Interviewer: The target is a YlxR family protein from Janibacter.

Target sequence: MTETDPAGARLSEVDRAGLQSDATPAGPIRTCIGCRGRDSRSTLLRIVVVTDDRGETTAAPDPRKCLPGRGAWLHPDIACLDLAVRRRALSRAFRQRVEGTDALRAWIQDVGSSQQ

Starting minibinder: SLLYYILQLQKKGPEMYEFKSEKALIRFAKKNNIKGLPLPENQSEEEKEMNRFFQELMKKYKSVDQIEEGLRAYMKKKGYKPGTVFVFQYKEQ

Here is the predicted structure of the unmutated complex.
Amino acid sequence: MTETDPAGARLSEVDRAGLQSDATPAGPIRTCIGCRGRDSRSTLLRIVVVTDDRGETTAAPDPRKCLPGRGAWLHPDIACLDLAVRRRALSRAFRQRVEGTDALRAWIQDVGSSQQ
Amino acid sequence: SLLYYILQLQKKGPEMYEFKSEKALIRFAKKNNIKGLPLPENQSEEEKEMNRFFQELMKKYKSVDQIEEGLRAYMKKKGYKPGTVFVFQYKEQ
């Protein structure tokens, strides 16, 4: 069975014709603040705002979805981060000034380099 | 295209699950022991009113957060308890 590419292609045919439309989400949906697409919560990175000792607010990653406060959701890729910054979506989502995204960018880049 | 939703009220508020087919919705409900999914022809007036409100929110807002905020307020006003489930269909615009 696995030796024949047609058999593997037939599983892909089922995926295209039926299973892709039958996919079950891994969790509830959220909206990415970058591209504004809906995706399951398990696919998206939760983001929170943290305030440093100087009173500056920055966006921080919350990959374990455990930090307190208002959260926002972002596809963990640089394209969606750049869209969110360009659209000023971070300040709007958190209803306060968000002055930096360096930690968020670094986290996204680090996750990308660790994937095989 | 026609999308299917399960709205499940949790202690912290409503959660929305989206499905591209009724079959996927039914599989999710079975896996999670969600019983008594309403049939379209057996919807109560309360379920019909909730469906109309859901349709309005989905058309008005793009953000799931805004939709859930509206659902939370409505469900609190109506006195729904955690564990309440609704099933909706929505035709993408």
């Amino acid at each position: 069975m696995t030796e024949t590419d047609p058999a593997g292609a037939r599983l892909s045919e089922v995926d295209r014709a039926g299973l892709q439309s039958d996919a079950t989400p891994a969790g509830p949906i959220r909206t990415c603040i970058g591209c504004r697409g809906r995706d399951s919560r398990s696919t998206l990175l939760r983001i929170v705002v943290v305030t440093d000792d100087r009173g500056e607010t920055t966006a921080a990653p919350d990959p374990r979805k455990c930090l307190p406060g208002r959260g926002a959701w972002l596809h963990p890729d640089i394209a969606c981060l750049d869209l969110a910054v360009r659209r000023r979506a971070l300040s709007r989502a958190f209803r306060q000034r968000v002055e930096g995204t360096d930690a968020l960018r670094a986290w996204i880049q680090d996750v990308g380099s660790s994937q095989q | 295209s026609l999308l299917y939703y399960i709205l499940q009220l949790q202690k912290k508020g409503p959660e929305m699950y989206e499905f591209k087919s009724e079959k996927a919705l039914i599989r999710f409900a079975k896996k999670n022991n969600i019983k008594g999914l309403p049939l379209p022809e057996n919807q109560s007036e309360e379920e019909k009113e909730m469906n109309r409100f859901f349709q309005e929110l989905m058309k008005k807002y793009k953000s799931v957060d805004q939709i859930e905020e509206g659902l939370r307020a409505y469900m609190k006003k109506k006195g729904y308890k955690p564990g309440t489930v609704f099933v909706f269909q929505y035709k993408e615009q």

Every structure and outcome here is a computed prediction, untested in the laboratory.

The first step combines Tyr17Arg, Ser63Thr and Glu68Lys. In the binder, strand residue Tyr17 rests on target Gly27 and Pro28, loop residue Ser63 grazes target Thr31, and Glu68, in the third helix, forms a salt bridge with target Arg30. What happens?

Designer: The set is expected to hurt badly, and no reliable binding arrangement emerges. Lysine may repel target Arg30, and arginine may fit the proline less well than a flat ring, but neither effect is isolated.

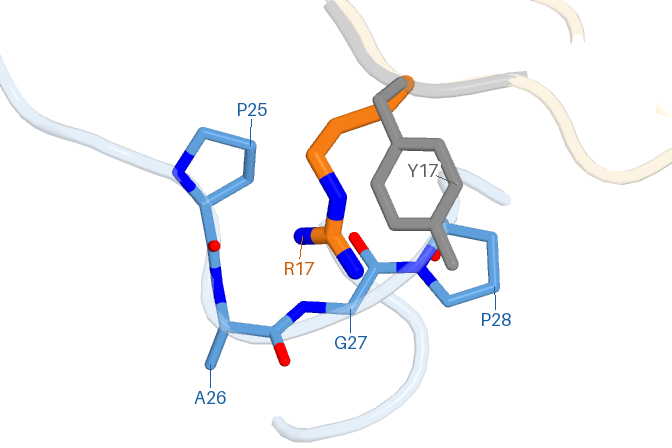
Tyr17Arg near target Pro25 to Pro28, with the old side chain gray, the new one orange and target residues blue. Each close-up shows one of several predicted models, with close polar atoms joined by dashes; the text goes by what most predictions agree on, which may be fewer bonds.

Interviewer: What about Ala24Leu, Phe28Tyr and Asp65Asn? Ala24 and Phe28, in the binder's first helix, touch target Asp22 and Thr24 respectively, while its Asp65 brushes target Arg30.

Designer: They score far below the starting design, with the binder's placement uncertain. Larger side chains could crowd the target loop, or the lost negative charge could matter.

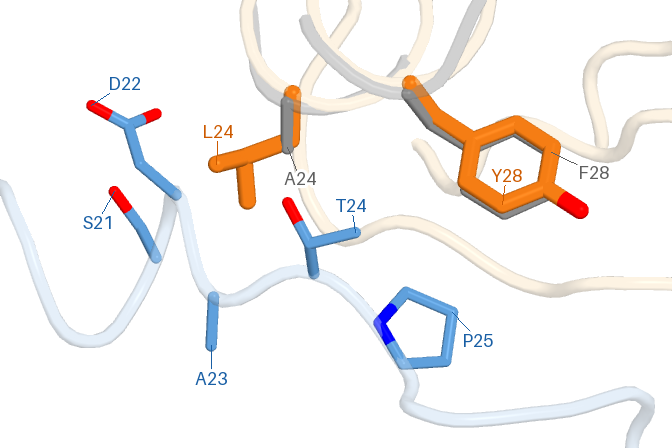
Ala24Leu and Phe28Tyr beside target Ser21 to Pro25.

Interviewer: And Ser63Lys alone, where the serine just reaches target Thr31?

Designer: It is predicted to be harmful. Lysine makes the same faint contact, and binder Ala24 leaves target Asp22. A positive charge may be unwelcome on this arginine-rich surface, though the contacts show no direct repulsion.

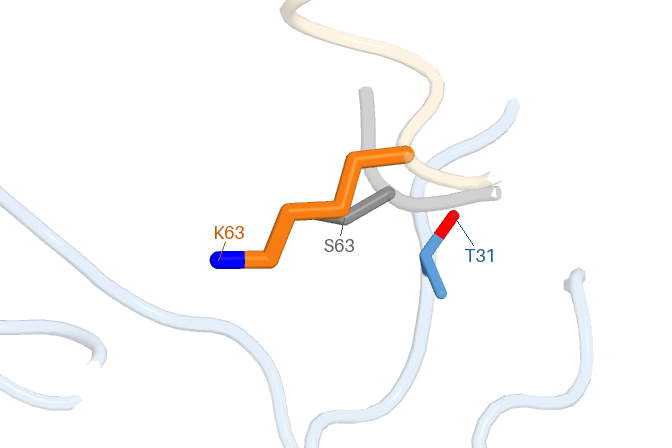
Ser63Lys with target Thr31.

Interviewer: Next come Lys20Leu, Lys62Tyr and Val64Asp. Both lysines are in binder loops: Lys20 has no lasting contact, and Lys62 skims target Thr31 and Arg38. Val64, in the third helix, nestles against target Ile29, Arg30 and Arg38, and its backbone hydrogen-bonds to target Thr31.

Designer: This is expected to hurt greatly, leaving no dependable pose. Putting a charge into the valine's snug position probably costs water contacts and packing, although the other edits may contribute.

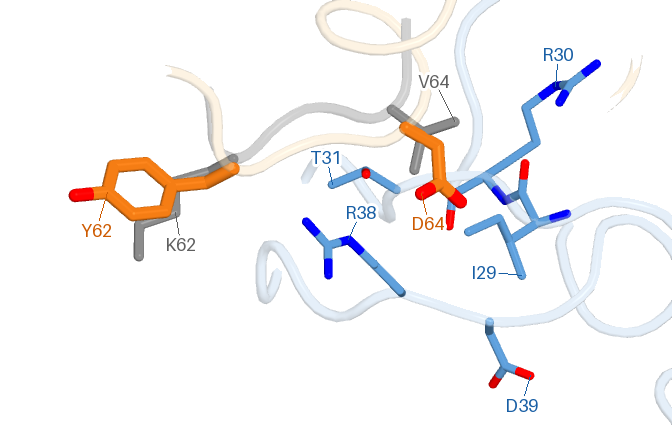
Lys62Tyr and Val64Asp with target Ile29, Arg30, Thr31 and Arg38.

Interviewer: How does Arg27His fare? That arginine, in the binder's first helix, lightly touches target Asp22 and Ala23.

Designer: It is predicted to be harmless, without a gain, so the starting design stays. The binder shifts and the histidine grazes target Asp15 and Thr24. Binder Lys30 gains a salt bridge to target Asp15 while binder Ala24 loses target Asp22, changes that may offset each other.

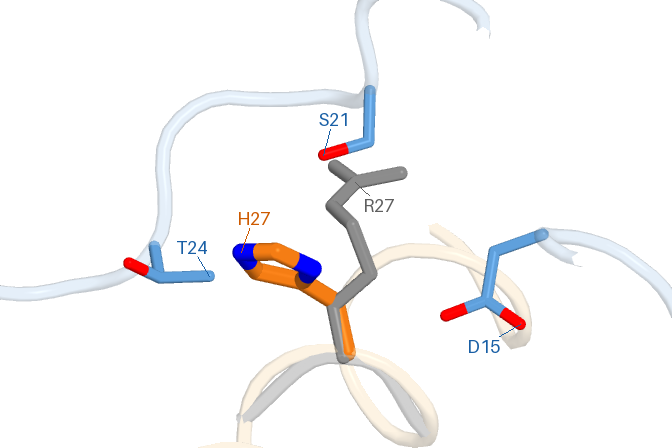
Arg27His with target Asp15, Ser21 and Thr24.

Interviewer: And Ser21Glu, at a binder loop residue that just brushes target Asp22?

Designer: It scores level with the starting design and is not kept. The glutamate finds no stable partner, and binder Ala24 again loses target Asp22, suggesting that this contact matters little.

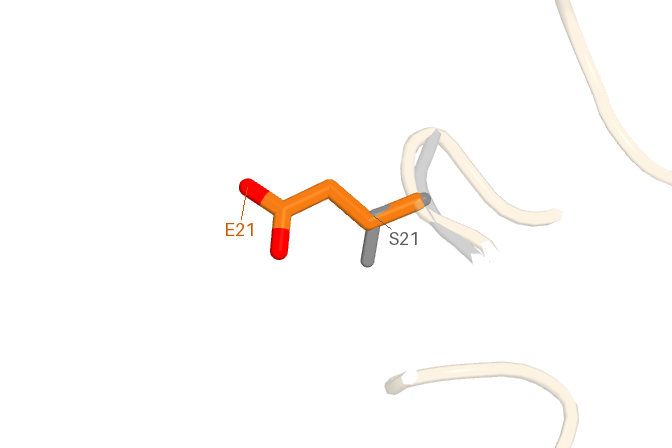
Ser21Glu, with no target residue near enough to draw.

Interviewer: Now Ile26Leu, Ser63Ala and Glu68Leu. Binder Ile26, in the first helix, has no regular target contact, Ser63 grazes target Thr31, and Glu68 pairs with target Arg30.

Designer: Together they are expected to help greatly, and all three enter the running best. Leu26 stays out of contact, Ala63 settles against target Thr31, and Leu68 lies against target Arg30. As the binder shifts, its Glu15 takes over the salt bridge to that arginine, its Tyr5 hydrogen-bonds to target Arg38, and its Phe28 meets target Ala26. The Ala24 contact with target Asp22 goes.

Arginine has a hydrocarbon stem and a charged tip, so offering a partner for each plausibly suits it. Still, no one edit can take the credit.

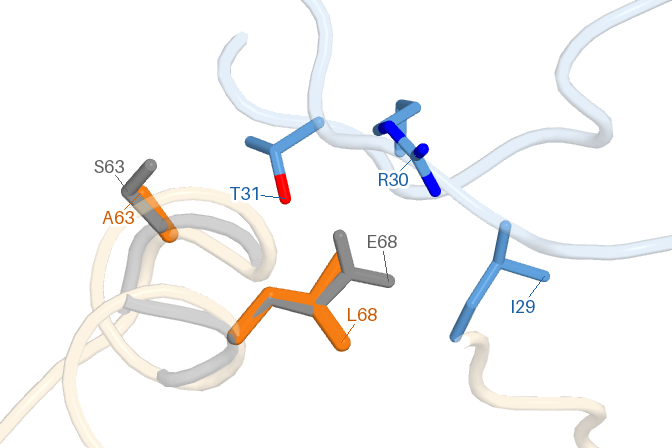
Glu68Leu and Ser63Ala with target Ile29, Arg30 and Thr31.

Interviewer: On that design, what do Gly36Tyr, Ala63Leu and Asp65Trp do? Binder Gly36 is in a loop without lasting target contact, Ala63 sits against target Thr31, and Asp65 now hydrogen-bonds to target Trp73.

Designer: They score far below the running best, and the complex is no longer reliably placed. All three add bulk, so crowding is plausible, as is a cost from losing the aspartate's hydrogen bond.

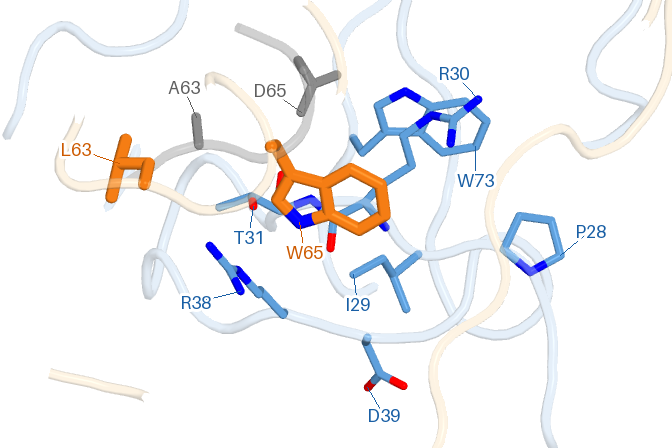
Asp65Trp and Ala63Leu with target Pro28 to Thr31, Arg38 and Trp73.

Interviewer: What about Val64Asn by itself? The binder's valine still contacts target Ile29, Arg30 and Arg38, with its backbone bonded to target Thr31.

Designer: It is predicted to be very harmful, with no convincing docked arrangement. Asparagine is uncharged and similar in size, so the likely trouble is a polar group where nonpolar, branched packing is needed.

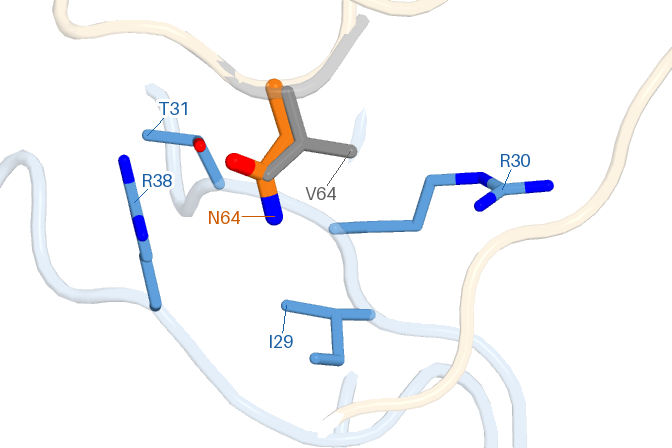
Val64Asn with target Ile29, Arg30, Thr31 and Arg38.

Interviewer: Then Lys62Trp. In the running best, this binder lysine lies near the like charge of target Arg36.

Designer: That is expected to help, and it joins the running best. The tryptophan covers target Thr31, Ile33 and Arg36, while the binder shifts and its Ala63 gives up packing on target Thr31. The gain probably comes from removing repulsion and supplying a broad ring that suits both isoleucine and arginine.

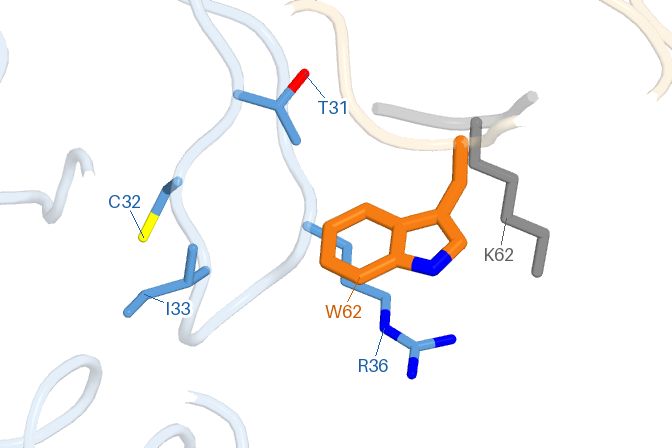
Lys62Trp with target Thr31, Cys32, Ile33 and Arg36.

Interviewer: How about Glu69Gln? This glutamate in the binder's third helix forms salt bridges with target Arg70 and Arg95.

Designer: It scores below the running best. Glutamine only brushes target Arg95, and both bridges disappear. Since the shape is nearly unchanged, the negative charge seems to be what counts.

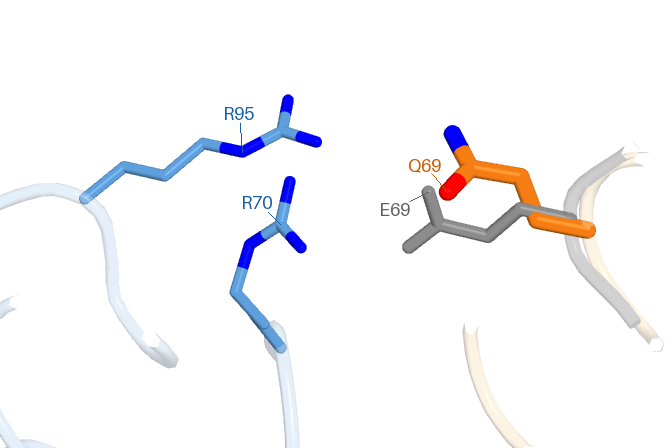
Glu69Gln with target Arg70 and Arg95.

Interviewer: Consider Glu18Tyr, Val64Ala and Leu68Asp. Binder Glu18 touches target Ile29 and pairs with target Arg38, Val64 fills its site by target Ile29, Arg30 and Arg38, and Leu68 leans on target Arg30.

Designer: The combination is predicted to be severely harmful, and no trustworthy pose remains. It removes a salt bridge and trims two nonpolar side chains around the same target strand, so the losses may compound.

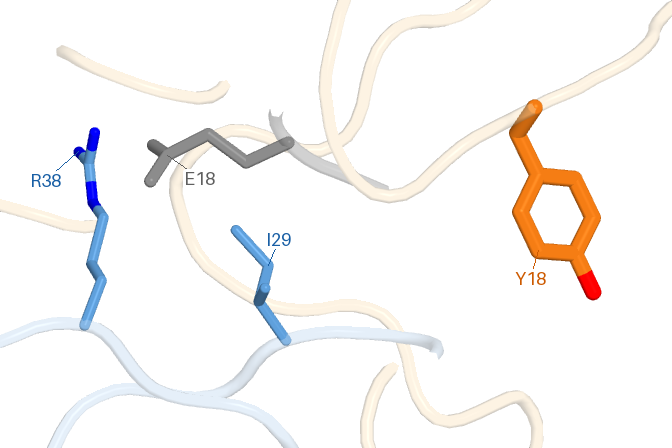
Glu18Tyr with target Ile29 and Arg38.

Interviewer: And Glu15Lys alone? Glu15, on the binder's second strand, touches target Pro28 and forms a salt bridge with target Arg30.

Designer: Reversing that charge is expected to hurt badly, leaving the binder without a clear placement. Attraction to the arginine presumably turns into repulsion.

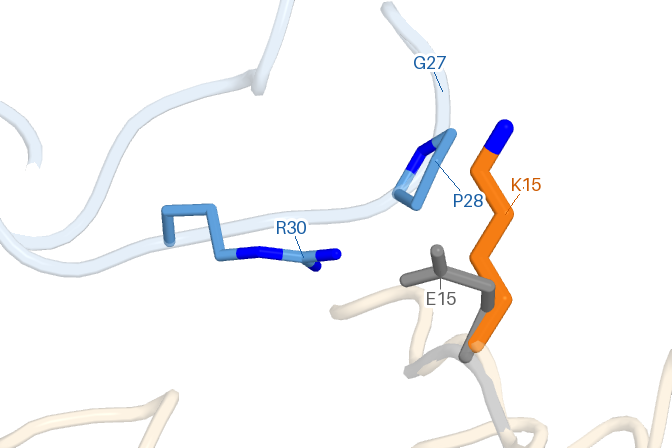
Glu15Lys with target Gly27, Pro28 and Arg30.

Interviewer: What happens with Tyr17His, where the binder's tyrosine lies on target Gly27 and Pro28?

Designer: It scores far below the running best. Histidine touches the same residues, but the binder moves and its Met16 stops packing against target Ile29. The smaller, more polar ring may support this strand less well, though the contacts hardly explain so large a drop.

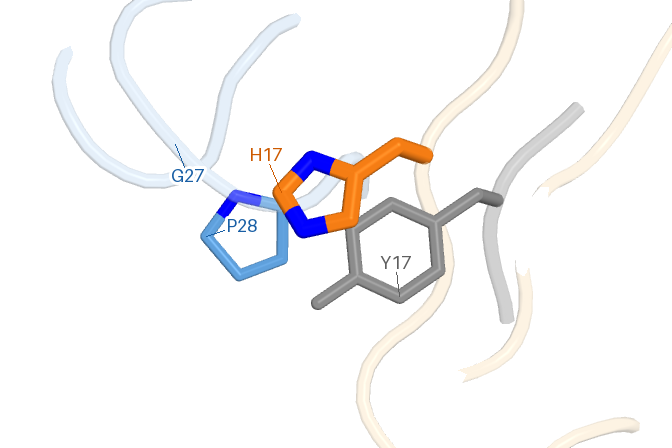
Tyr17His with target Gly27 and Pro28.

Interviewer: Next are Tyr17Phe, Val64Thr and Glu69Gln. Binder Tyr17 covers target Gly27 and Pro28, Val64 sits among target Ile29, Arg30 and Arg38, and Glu69 bridges target Arg70 and Arg95.

Designer: These similar-looking replacements are predicted to be very harmful. The binder moves, and none of the new residues holds a lasting contact. Binder Tyr5 and Glu18 lose their bonds to target Arg38, and binder Asp65 loses its bond to target Trp73. Glu69Gln scores lower on its own, but the other edits' shares are unknown.

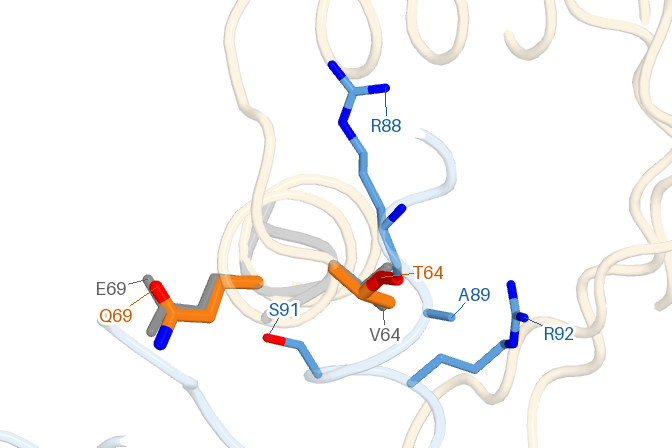
Val64Thr and Glu69Gln with target Arg88, Ala89, Ser91 and Arg92.

Interviewer: What of Tyr5Leu, Glu15Lys and Arg27Gln? Tyr5, on the binder's first strand, hydrogen-bonds to target Arg38, and Glu15 pairs with target Arg30. Binder Arg27 now pairs with target Asp22, close to the like charge of target Arg16.

Designer: They are expected to hurt greatly, and the docking becomes uncertain. Glu15Lys does that alone, so we learn little about the other two.

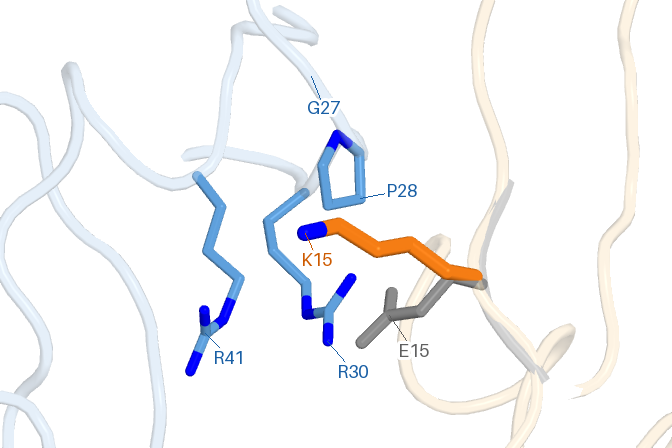
Glu15Lys with target Gly27, Pro28, Arg30 and Arg41.

Interviewer: And Arg27Val, Tyr61Ile and Glu69Ser? Binder Arg27 pairs with target Asp22, loop residue Tyr61 grazes target Arg38, and Glu69 holds target Arg70 and Arg95.

Designer: This scores far below the running best, with no settled pose. Neither valine nor serine can form salt bridges, which is a plausible cause. Replacing the tyrosine might also disturb the binder's own packing.

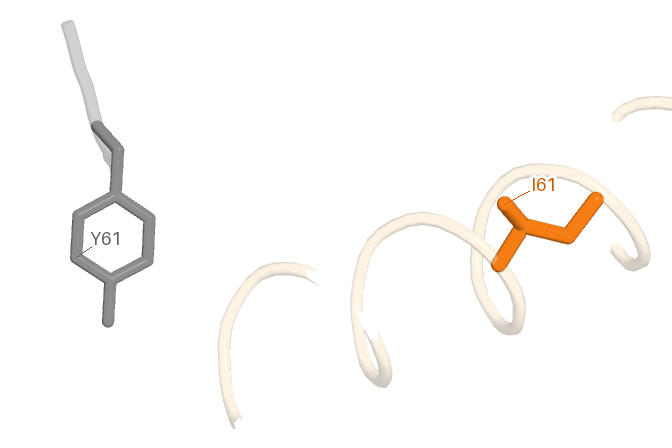
Tyr61Ile, with no target residue close enough to show.

Interviewer: Now Met16Phe, Tyr17His and Glu69Pro. Binder Met16 packs against target Ile29 and shares a backbone hydrogen bond with it, Tyr17 rests on target Gly27 and Pro28, and Glu69 pairs with target Arg70 and Arg95.

Designer: The set is predicted to be highly harmful, and no credible arrangement is found. Tyr17His is already costly alone, while proline removes the charge and may distort the helix. The effect of Met16Phe cannot be separated.

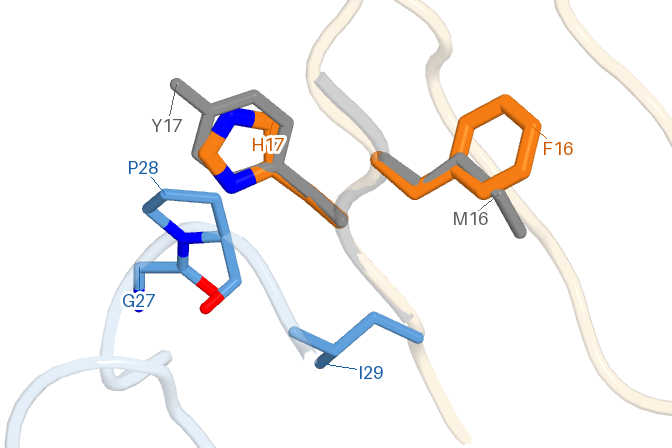
Met16Phe and Tyr17His with target Gly27, Pro28 and Ile29.

Interviewer: How do Glu18Gln, Trp62Gln and Val64Thr fare? Binder Glu18 touches target Ile29 and pairs with target Arg38, Trp62 covers target Thr31, Ile33 and Arg36, and Val64 packs against target Ile29, Arg30 and Arg38.

Designer: They score far below the running best, despite new hydrogen bonds. Gln62 bonds with target Thr31, Arg36 and Arg38 through backbone atoms but misses target Ile33. Thr64 adds a bond to target Thr31 but leaves target Arg38, and Gln18 keeps only target Ile29.

In the shifted pose, binder Asp65 pairs with target Arg30, binder Tyr5 trades target Arg38 for Ile29, and binder Glu69 loses its bridge to target Arg95. The new bonds, which must compete with water, probably cannot repay the lost packing and charge pairing.

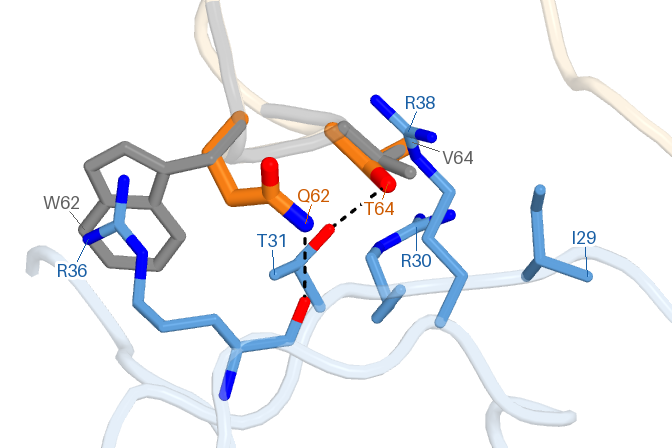
Val64Thr and Trp62Gln with target Ile29, Arg30, Thr31, Arg36 and Arg38.

Interviewer: Which design comes out best overall?

Designer: The one carrying Ile26Leu, Lys62Trp, Ser63Ala and Glu68Leu. It scores far above the start, and its interface is predicted with confidence.

Final sequence: SLLYYILQLQKKGPEMYEFKSEKALLRFAKKNNIKGLPLPENQSEEEKEMNRFFQELMKKYWAVDQILEGLRAYMKKKGYKPGTVFVFQYKEQ

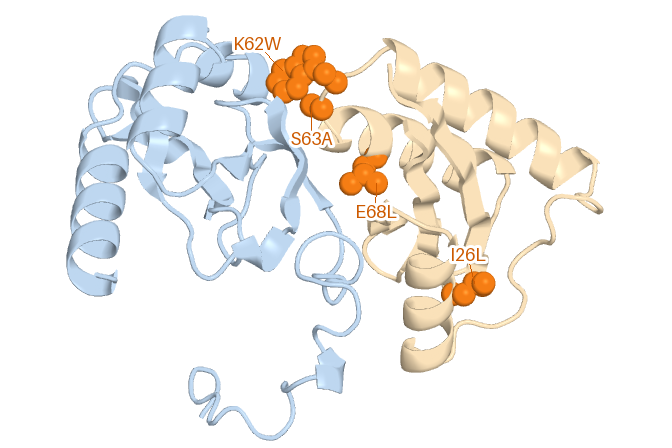
The final complex, with the target pale blue, the binder pale orange and the side chains changed from the start as orange spheres.

Interviewer: So what does this target want from a binder?

Designer: The predictions favor nonpolar packing around target Ile29 to Ile33, with acids meeting the surrounding arginines. On the binder's second strand, that means Met16 backbone-bonded to target Ile29, tyrosine at 17 over target Gly27 and Pro28, and glutamate at 15 facing target Arg30. Across the loop and third helix, they favor a broad aromatic ring at 62, valine at 64, and glutamate at 69 for target Arg70 and Arg95.

Ala63 and Leu68 are supported only as part of a group of edits. Likewise, the bonds from binder Tyr5 and Glu18 to target Arg38, and from binder Asp65 to target Trp73, look worth keeping but are never tested singly. Binder positions 21 and 27 appear more tolerant, at least in the starting design.

The predictions argue against lysine at binder positions 15, 62 and 63, histidine at 17, a polar side chain at 64, and losing the charge at 69.